# Nanobody design review: a Rhodobacterales toxin

Target, a toxin from Rhodobacterales (possibly a single domain): MPETPKEVRLSPRAVSDLEAIWLYTFETWSLEQAETYHRSIIARLDRLARGELDGADAGHIRARYRKLAVGSHIAFYRETDFGVEVIRILHQAMDFDRHF

Starting nanobody, numbered sequentially along the chain: QVQLQESGGGLVQAGGSLRLSCAASGSTYGILLSGWYRQAPGKEREFVAGILSSGTTVYADSVKGRFTISRDNAKNTVYLQMNSLKPEDTAVYYCAVLTWLRRSDGVIDTGGNVYWGQGTQVTVSS

Predicted complex (target, then binder):
């Protein structure tokens, strides 16, 4: 029985992805949109770690990878003993093979 | 959890300068953006300046060229250098951080992972 809550951890590249998403959203639309979108991404990842959401298989990218749509982006993650580790957060229009 | 303490506010004449400081303590490793917001009486809180974890800076149009945000990572402190101050800059200035991690108690703050300081008053006299 786990003694700690489920967690979301972000790889260094996923942190950079979040930063780029926040900055792009701020420059393109507004501060309010950047903050709102950021919160929505974090909330969906938390729901994923709590087991309220389930992603799809992304094993064709890397073994044991999964993916979850978060707004206009796809969070690529793997399941861990503590919850989930997010590897990348890439725009849904990207060629994902080129970014792994 | 992150605790933020602002300092450096005060009364200054128009055209003058002030430097605000925001010291962060507690768990600080999940911070995506550190920044400054301000709230004038009867108005909504508005963004002033921010610095991303990469060091990239962003500014509201109303302060561009007059305000400079910077960070000292060794001290976990963010600074706002305010030059050429105008009476319309009068407000309570709040330090804020935007994070991507849960609180230390494991509960996600559904208010959006933003932590605020208590504020410091800046008053610019004409």
């Amino acid at each position: 029985m786990p003694e700690t809550p489920k967690e979301v951890r972000l790889s260094p590249r996923a942190v950079s992805d979040l930063e780029a998403i926040w900055l792009y959203t701020f420059e393109t639309w507004s501060l309010e949109q950047a903050e709102t979108y950021h919160r929505s991404i974090i909330a969906r990842l938390d729901r994923l770690a709590r087991g309220e959401l389930d992603g799809a298989d992304a094993g064709h990218i890397r073994a044991r990878y999964r993916k979850l749509a978060v707004g206009s982006h796809i969070a690529f993650y793997r399941e861990t003993d503590f919850g989930v580790e997010v590897i990348r957060i890439l725009h849904q229009a990207m060629d994902f093979d080129r970014h792994f | 959890q992150v605790q933020l303490q602002e300092s450096g506010g005060g009364l200054v004449q128009a055209g003058g300068s002030l430097r605000l400081s925001c010291a962060a303590s507690g768990s600080t490793y999940g911070i995506l953006l550190s920044g400054w917001y301000r709230q004038a009486p009867g108005k909504e809180r508005e963004f002033v300046a921010g610095i991303l974890s990469s060091g990239t800076t962003v500014y509201a149009d109303s302060v561009k060229g007059r305000f400079t945000i910077s960070r000292d990572n060794a001290k976990n402190t963010v600074y706002l250098q305010m030059n050429s101050l105008k009476p319309e800059d009068t407000a309570v200035y709040y330090c804020a951080v935007l994070t991507w991690l849960r609180r230390s108690d494991g509960v996600i703050d559904t208010g959006g992972n933003v932590y605020w300081g208590q504020g410091t008053q800046v008053t610019v006299s004409s």

All structures and binding effects here are computed predictions; none is measured.

## Step 1: Binder positions 52 and 53

With p.Leu52Asn + p.Ser53Gly, predicted affinity goes down. In the parent sequence, CDR2 residue Leu52 rests against target Trp22 and Leu23, while its neighbor Ser53 hydrogen-bonds to target Glu19. The edits remove both a greasy side chain and a hydroxyl, and no reliable pose emerges to show which matters.

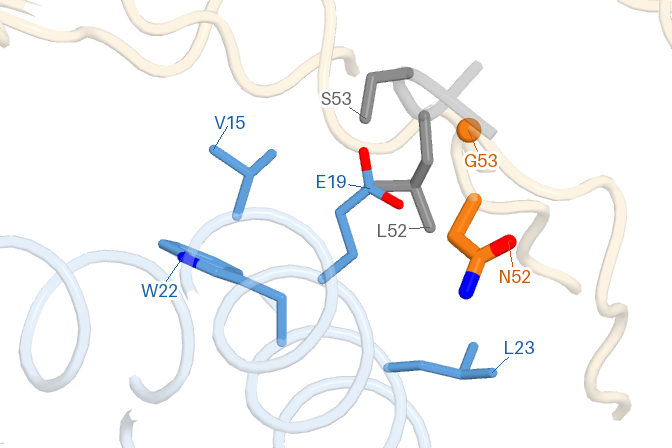
p.Leu52Asn + p.Ser53Gly near target Glu19, Trp22 and Leu23, with old side chains gray, new ones orange and target residues blue. Here and below, any dashes link polar atoms that lie close in one sampled model; the text follows the consensus of the predictions, so the two can differ.

## Step 2: Binder positions 32 and 113

p.Leu32Pro + p.Asn113Arg versus the parent sequence: predicted binding favors the parent. CDR1 residue Leu32 normally lies against target Glu19 and Trp22, and CDR3 residue Asn113 grazes target Ile42. The variant's placement is uncertain, but proline may distort CDR1 or leave the tryptophan less covered.

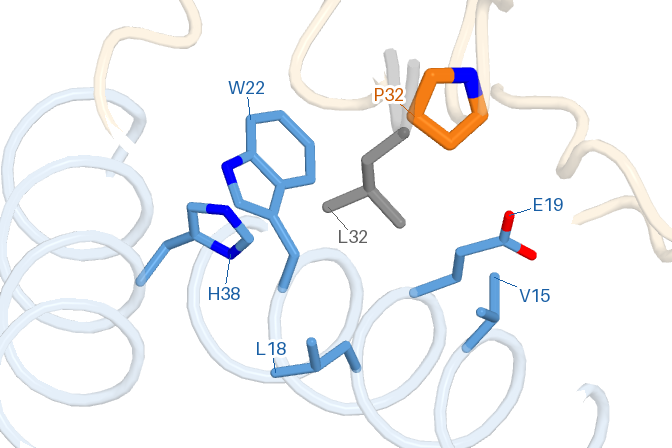
p.Leu32Pro beside target Leu18, Glu19, Trp22 and His38.

## Step 3: Binder positions 32 and 33

p.Leu32Asn + p.Leu33Pro, within the binding region, is predicted to disfavor binding. Both CDR1 leucines contact target Trp22 in the parent sequence. A polar amide and a rigid proline are plausibly poorer partners for an indole ring, though no dependable pose supports that reading.

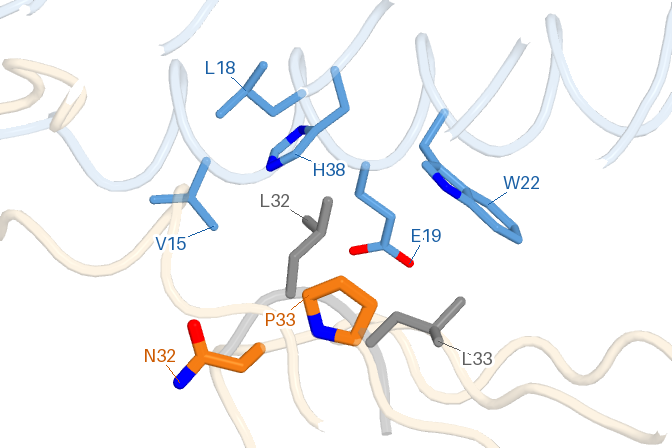
p.Leu32Asn + p.Leu33Pro overlaid on the parent pose, near target Glu19 and Trp22.

## Step 4: Binder positions 32 and 52

Predicted affinity falls with p.Leu32Val + p.Leu52Gly. The two binder leucines share target Trp22; valine shortens one side chain and glycine deletes the other. The pose is unresolved, so lost nonpolar coverage is only a likely cause.

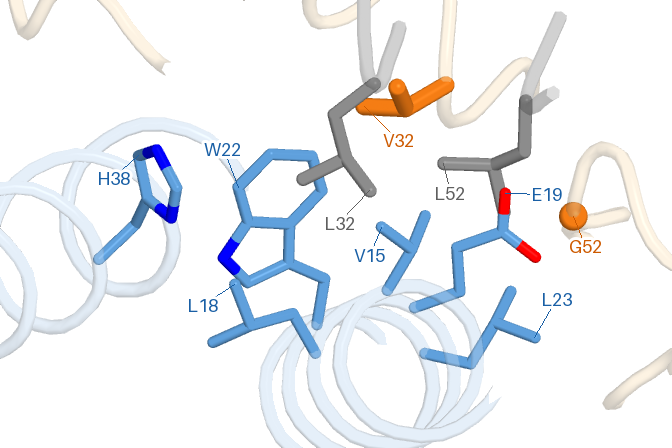
p.Leu32Val + p.Leu52Gly around target Glu19, Trp22 and Leu23.

## Step 5: Binder positions 52, 53 and 58

Set against p.Leu52His + p.Ser53Asp + p.Val58Ile, the parent sequence has the predicted advantage. Histidine makes position 52 more polar, aspartate brings negative charge near target Glu19, and isoleucine enlarges the valine that meets target Trp22 and Phe26. Charge repulsion is possible, but the variant cannot be placed reliably.

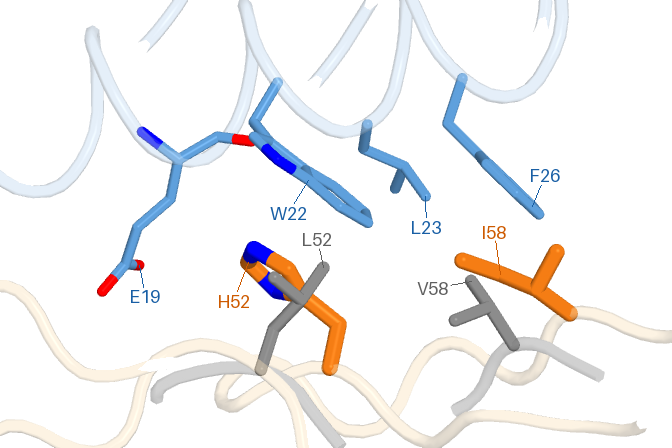
p.Leu52His + p.Val58Ile with target Glu19, Trp22, Leu23 and Phe26.

## Step 6: Binder positions 52, 54 and 56

In CDR2, p.Leu52Asn + p.Ser54Met + p.Thr56Asn is expected to weaken binding. Binder Ser54 hydrogen-bonds to target Glu19 through both backbone and side chain, while binder Thr56 only brushes target Leu23. Methionine cannot replace the hydroxyl, and the leucine is lost again. No trustworthy pose results.

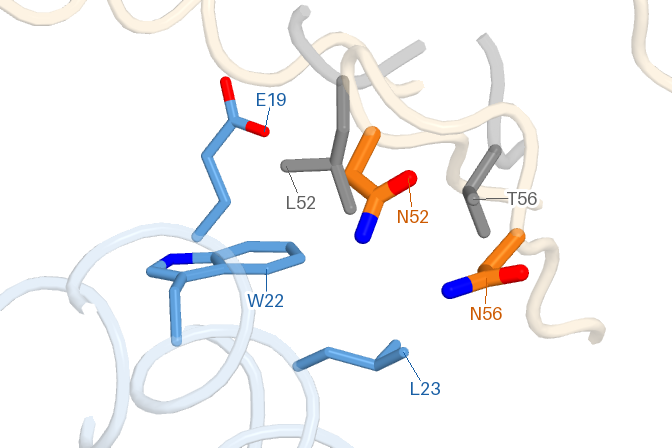
p.Leu52Asn + p.Thr56Asn near target Glu19, Trp22 and Leu23.

## Step 7: Binder positions 52 and 112

For p.Leu52Tyr + p.Gly112Asp, computed affinity is down. Aspartate might seem suited to target Arg39, which binder Gly112 grazes, but no credible pose shows such a pairing. Small, polar and aromatic replacements of binder Leu52 all appear in losing variants, suggesting that its aliphatic shape matters.

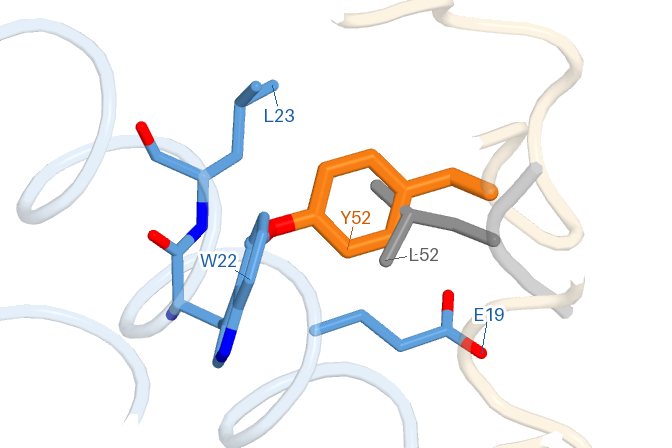
p.Leu52Tyr beside target Glu19, Trp22 and Leu23.

## Step 8: Binder positions 58 and 105

p.Val58Ile + p.Asp105Asn versus the parent sequence is roughly a tie in predicted binding. Binder Ile58 keeps target Trp22 and Phe26 and adds Leu23, but binder Leu52 loses Trp22, perhaps an even trade. CDR3 position 105 has no lasting contact either way. Isoleucine therefore seems an unlikely culprit in step 5. The starting design remains the parent sequence.

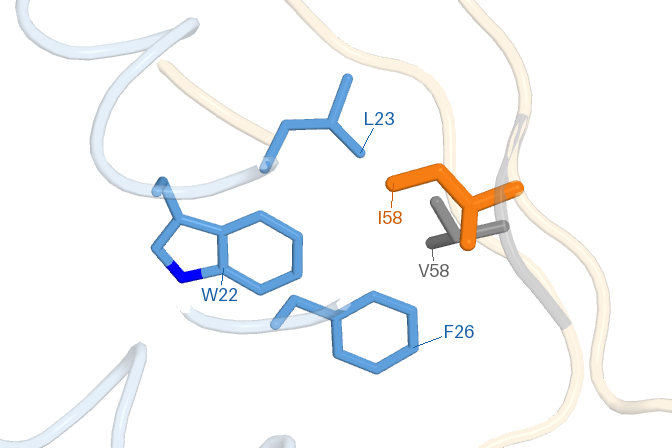
p.Val58Ile against target Trp22, Leu23 and Phe26.

## Step 9: Binder positions 53 and 110

Across CDR2 and CDR3, p.Ser53Ile + p.Thr110Pro is predicted to favor binding by a large margin. Binder Ile53 gives up serine's hydrogen bond to target Glu19 and only skims Val15 and Glu19. Binder position 110 has no persistent contact before or after. The contacts do not explain the gain, although proline may stiffen CDR3 usefully. Both edits enter the parent sequence.

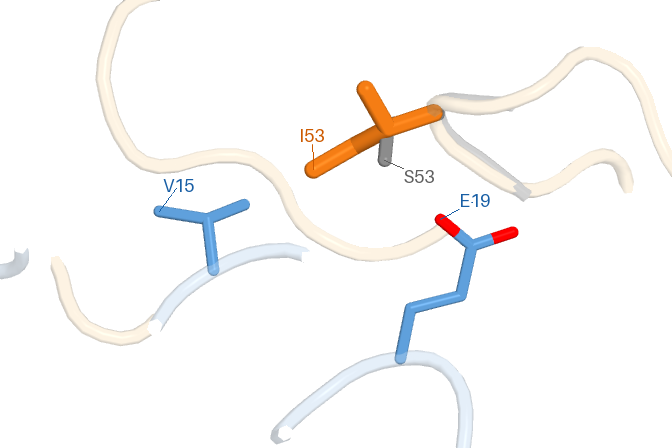
p.Ser53Ile near target Val15 and Glu19.

## Step 10: Binder positions 104 and 113

With p.Ser104Pro + p.Asn113Leu, predicted affinity goes up. Where binder Asn113 grazes target Arg39 and Ile42, leucine packs against both, probably because it suits isoleucine and arginine's hydrocarbon stem. Binder Pro110 also gains a backbone hydrogen bond with target Arg39. Position 104 stays out of steady contact but could shape CDR3. Both edits carry forward.

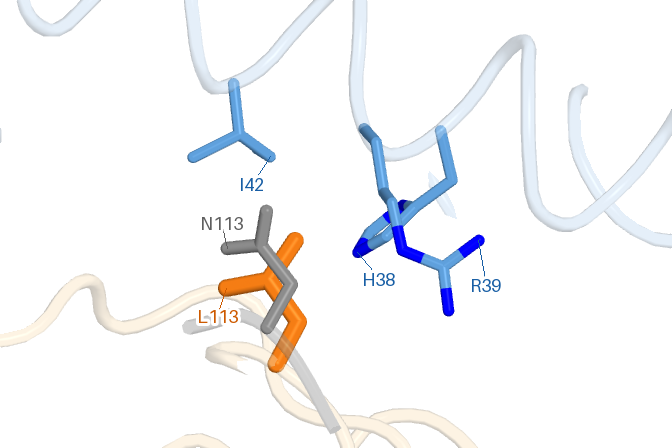
p.Asn113Leu with target His38, Arg39 and Ile42.

## Step 11: Binder positions 32 and 58

p.Leu32Tyr + p.Val58Tyr versus the parent sequence: a large predicted advantage to the parent. There, binder Leu32 now sits against target Leu18 and Glu19, and binder Val58 against target Trp22 and Phe26. Tyrosine may be too bulky at either site; the variant has no reliable pose.

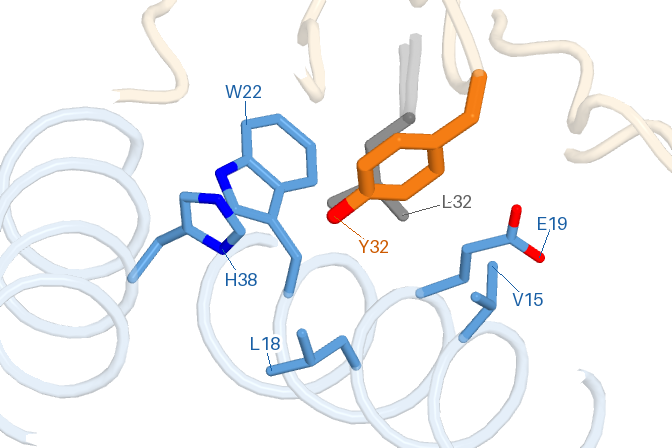
p.Leu32Tyr among target Leu18, Glu19, Trp22 and His38.

## Step 12: Binder positions 32, 52 and 98

Within the binding region, p.Leu32Ser + p.Leu52Phe + p.Leu98Arg is predicted to disfavor binding strongly. Binder Ser32 loses target Leu18 and hardly reaches Glu19, while binder Phe52 loses target Leu23. In CDR3, Arg98 adds a salt bridge with target Glu35 and a hydrogen bond to His38, against which the leucine only packs.

However, the pose shifts. Binder Trp100 gains target His38, but binder Tyr37, Thr99 and Pro110 lose their hydrogen bonds to target Glu35, His38 and Arg39, respectively. The new charge pair apparently cannot offset the wider disruption.

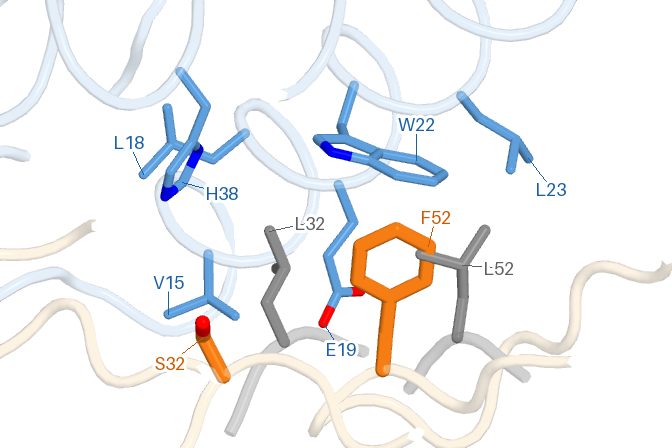
p.Leu32Ser + p.Leu52Phe near target Leu18, Glu19, Trp22 and Leu23.

## Step 13: Binder positions 100, 106 and 108

Predicted affinity rises with p.Trp100Leu + p.Gly106Ala + p.Ile108Ser. Binder Leu100 keeps tryptophan's contacts with target Leu10, Val15 and Leu18 and adds a backbone hydrogen bond with His38. Binder positions 106 and 108 give up a faint contact with target Arg50 and packing on Ala43, respectively.

Elsewhere, binder Leu101 reaches target Val8, binder Leu32 trades target Leu18 for Trp22 and His38, and framework Tyr37 loses its bond to target Glu35. The smaller leucine may let CDR3 settle closer, though its effect is not isolated. All three edits join the parent sequence.

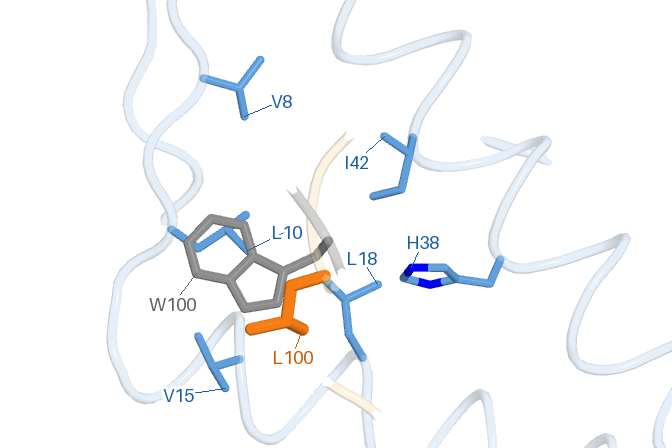
p.Trp100Leu among target Leu10, Val15, Leu18 and His38.

## Step 14: Binder positions 100 and 101

Between p.Leu100Trp + p.Leu101Met and the parent sequence, predicted binding favors the parent. Binder Trp100 adds target Ile42 but loses the backbone bond with His38. Binder Met101 holds none of leucine's contacts with target Val8, Leu10 and Ile42.

Binder Leu32 swings back from target Trp22 and His38 to Leu18, Tyr37 regains target Glu35 but loses Leu31, and Leu98 picks up target Trp22. This partial reversal of step 13 supports a preference for leucine at 100, although methionine may share the blame.

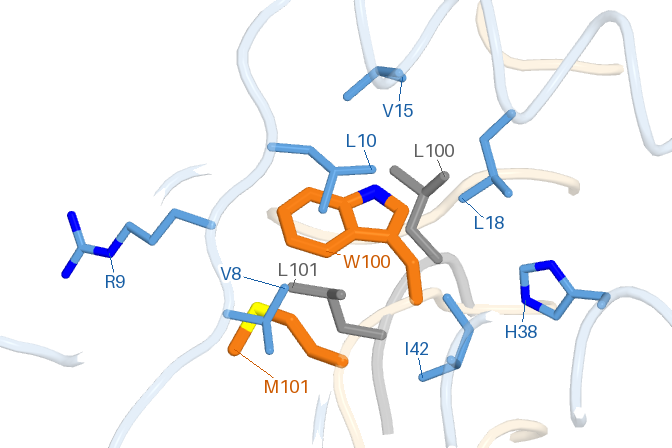
p.Leu100Trp + p.Leu101Met near target Val8, Leu10, His38 and Ile42.

## Step 15: Binder positions 99, 102 and 109

In CDR3, p.Thr99Ser + p.Arg102Tyr + p.Asp109Gly is expected to disfavor binding. Binder Ser99 preserves the backbone bond with target His38, and position 109 still lacks steady contact. Binder Tyr102 replaces arginine's salt bridge to target Asp46 with packing on Ile42, Ala43 and Asp46. Losing the charge pair is the likeliest cost, even though binder Tyr37 recovers its bond to target Glu35.

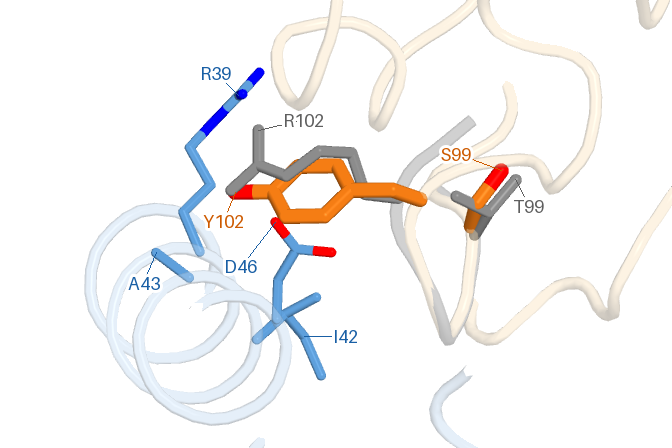
p.Thr99Ser + p.Arg102Tyr with target Arg39, Ile42, Ala43 and Asp46.

## Step 16: Binder positions 32 and 114

For p.Leu32Ile + p.Val114Leu, computed affinity is sharply down. Binder Ile32 keeps target His38 but loses Glu19 and Trp22, and CDR3 Leu114 only grazes target Glu35, against which valine packs. Binder Leu100 loses its bond with target His38, and Leu101 loses target Leu10, while Tyr37 regains target Glu35. Both edits preserve hydrophobicity, so side-chain shape probably explains the loss.

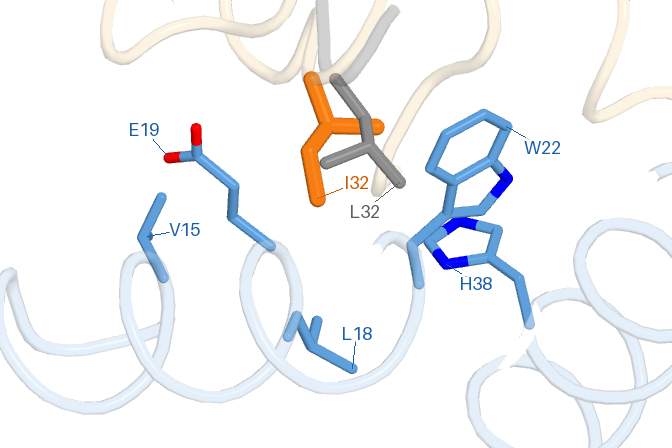
p.Leu32Ile beside target Glu19, Trp22 and His38.

## Step 17: Binder positions 53 and 58

p.Ile53Lys + p.Val58Arg versus the parent sequence: the parent has a large predicted advantage. Binder Ile53 skims target Val15 and Glu19, and binder Val58 rests on target Phe26. Long, charged side chains may fit these partly nonpolar sites poorly despite nearby glutamates, but the variant's pose is too uncertain to tell.

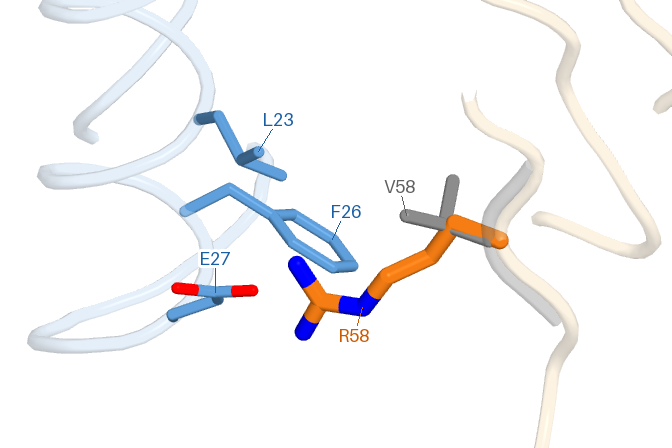
p.Val58Arg overlaid on the parent pose, near target Leu23, Phe26 and Glu27.

## The resulting design

The best design comes from step 13 and carries p.Ser53Ile + p.Trp100Leu + p.Ser104Pro + p.Gly106Ala + p.Ile108Ser + p.Thr110Pro + p.Asn113Leu. Its predicted binding is far better than the starting design's, and its interface is modelled with confidence.

Final sequence: QVQLQESGGGLVQAGGSLRLSCAASGSTYGILLSGWYRQAPGKEREFVAGILISGTTVYADSVKGRFTISRDNAKNTVYLQMNSLKPEDTAVYYCAVLTLLRRPDAVSDPGGLVYWGQGTQVTVSS

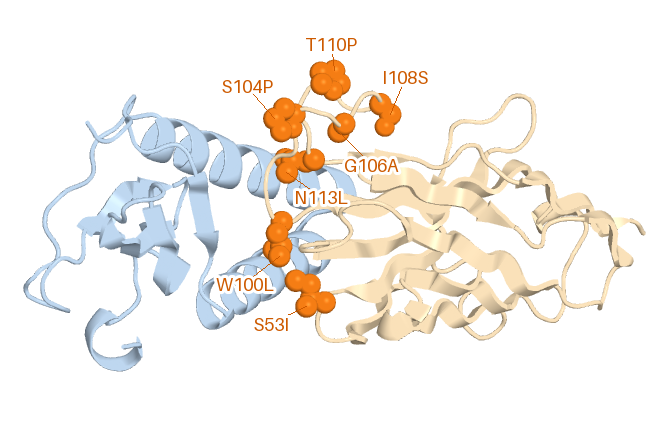
The final complex, with the target pale blue, the binder pale orange and side chains that differ from the start as orange spheres.

## What the predictions favor

Along the target helix bearing Glu19, Trp22, Leu23 and Phe26, the predictions favor aliphatic side chains: binder Leu32, Leu33, Leu52 and Val58, with isoleucine tolerated at 58. Binder Ser54 supplies hydrogen bonds to target Glu19, while position 53 can do without one. Framework Tyr37 and Phe47 cover target Leu31.

In CDR3, the predictions favor leucines at 100 and 101 against the hydrophobic patch of target Val8, Leu10, Val15, Leu18 and Ile42. Target His38 takes packing from binder Leu98 and backbone bonds from binder Thr99 and Leu100. Binder Arg102 provides a positive charge for target Asp46, and binder Leu113 and Val114 lie against target Arg39 and Glu35, respectively. The prolines at binder positions 104 and 110 accompany gains and may help by shaping the loop.

The predictions argue against replacing binder Leu32 or Leu52, placing tyrosine or arginine at 58, and removing the charge at 102. Nor do they reward every added polar contact: the bond from binder Tyr37 to target Glu35 returns in several losing variants. Because every step combines edits, these preferences for single positions remain inferences.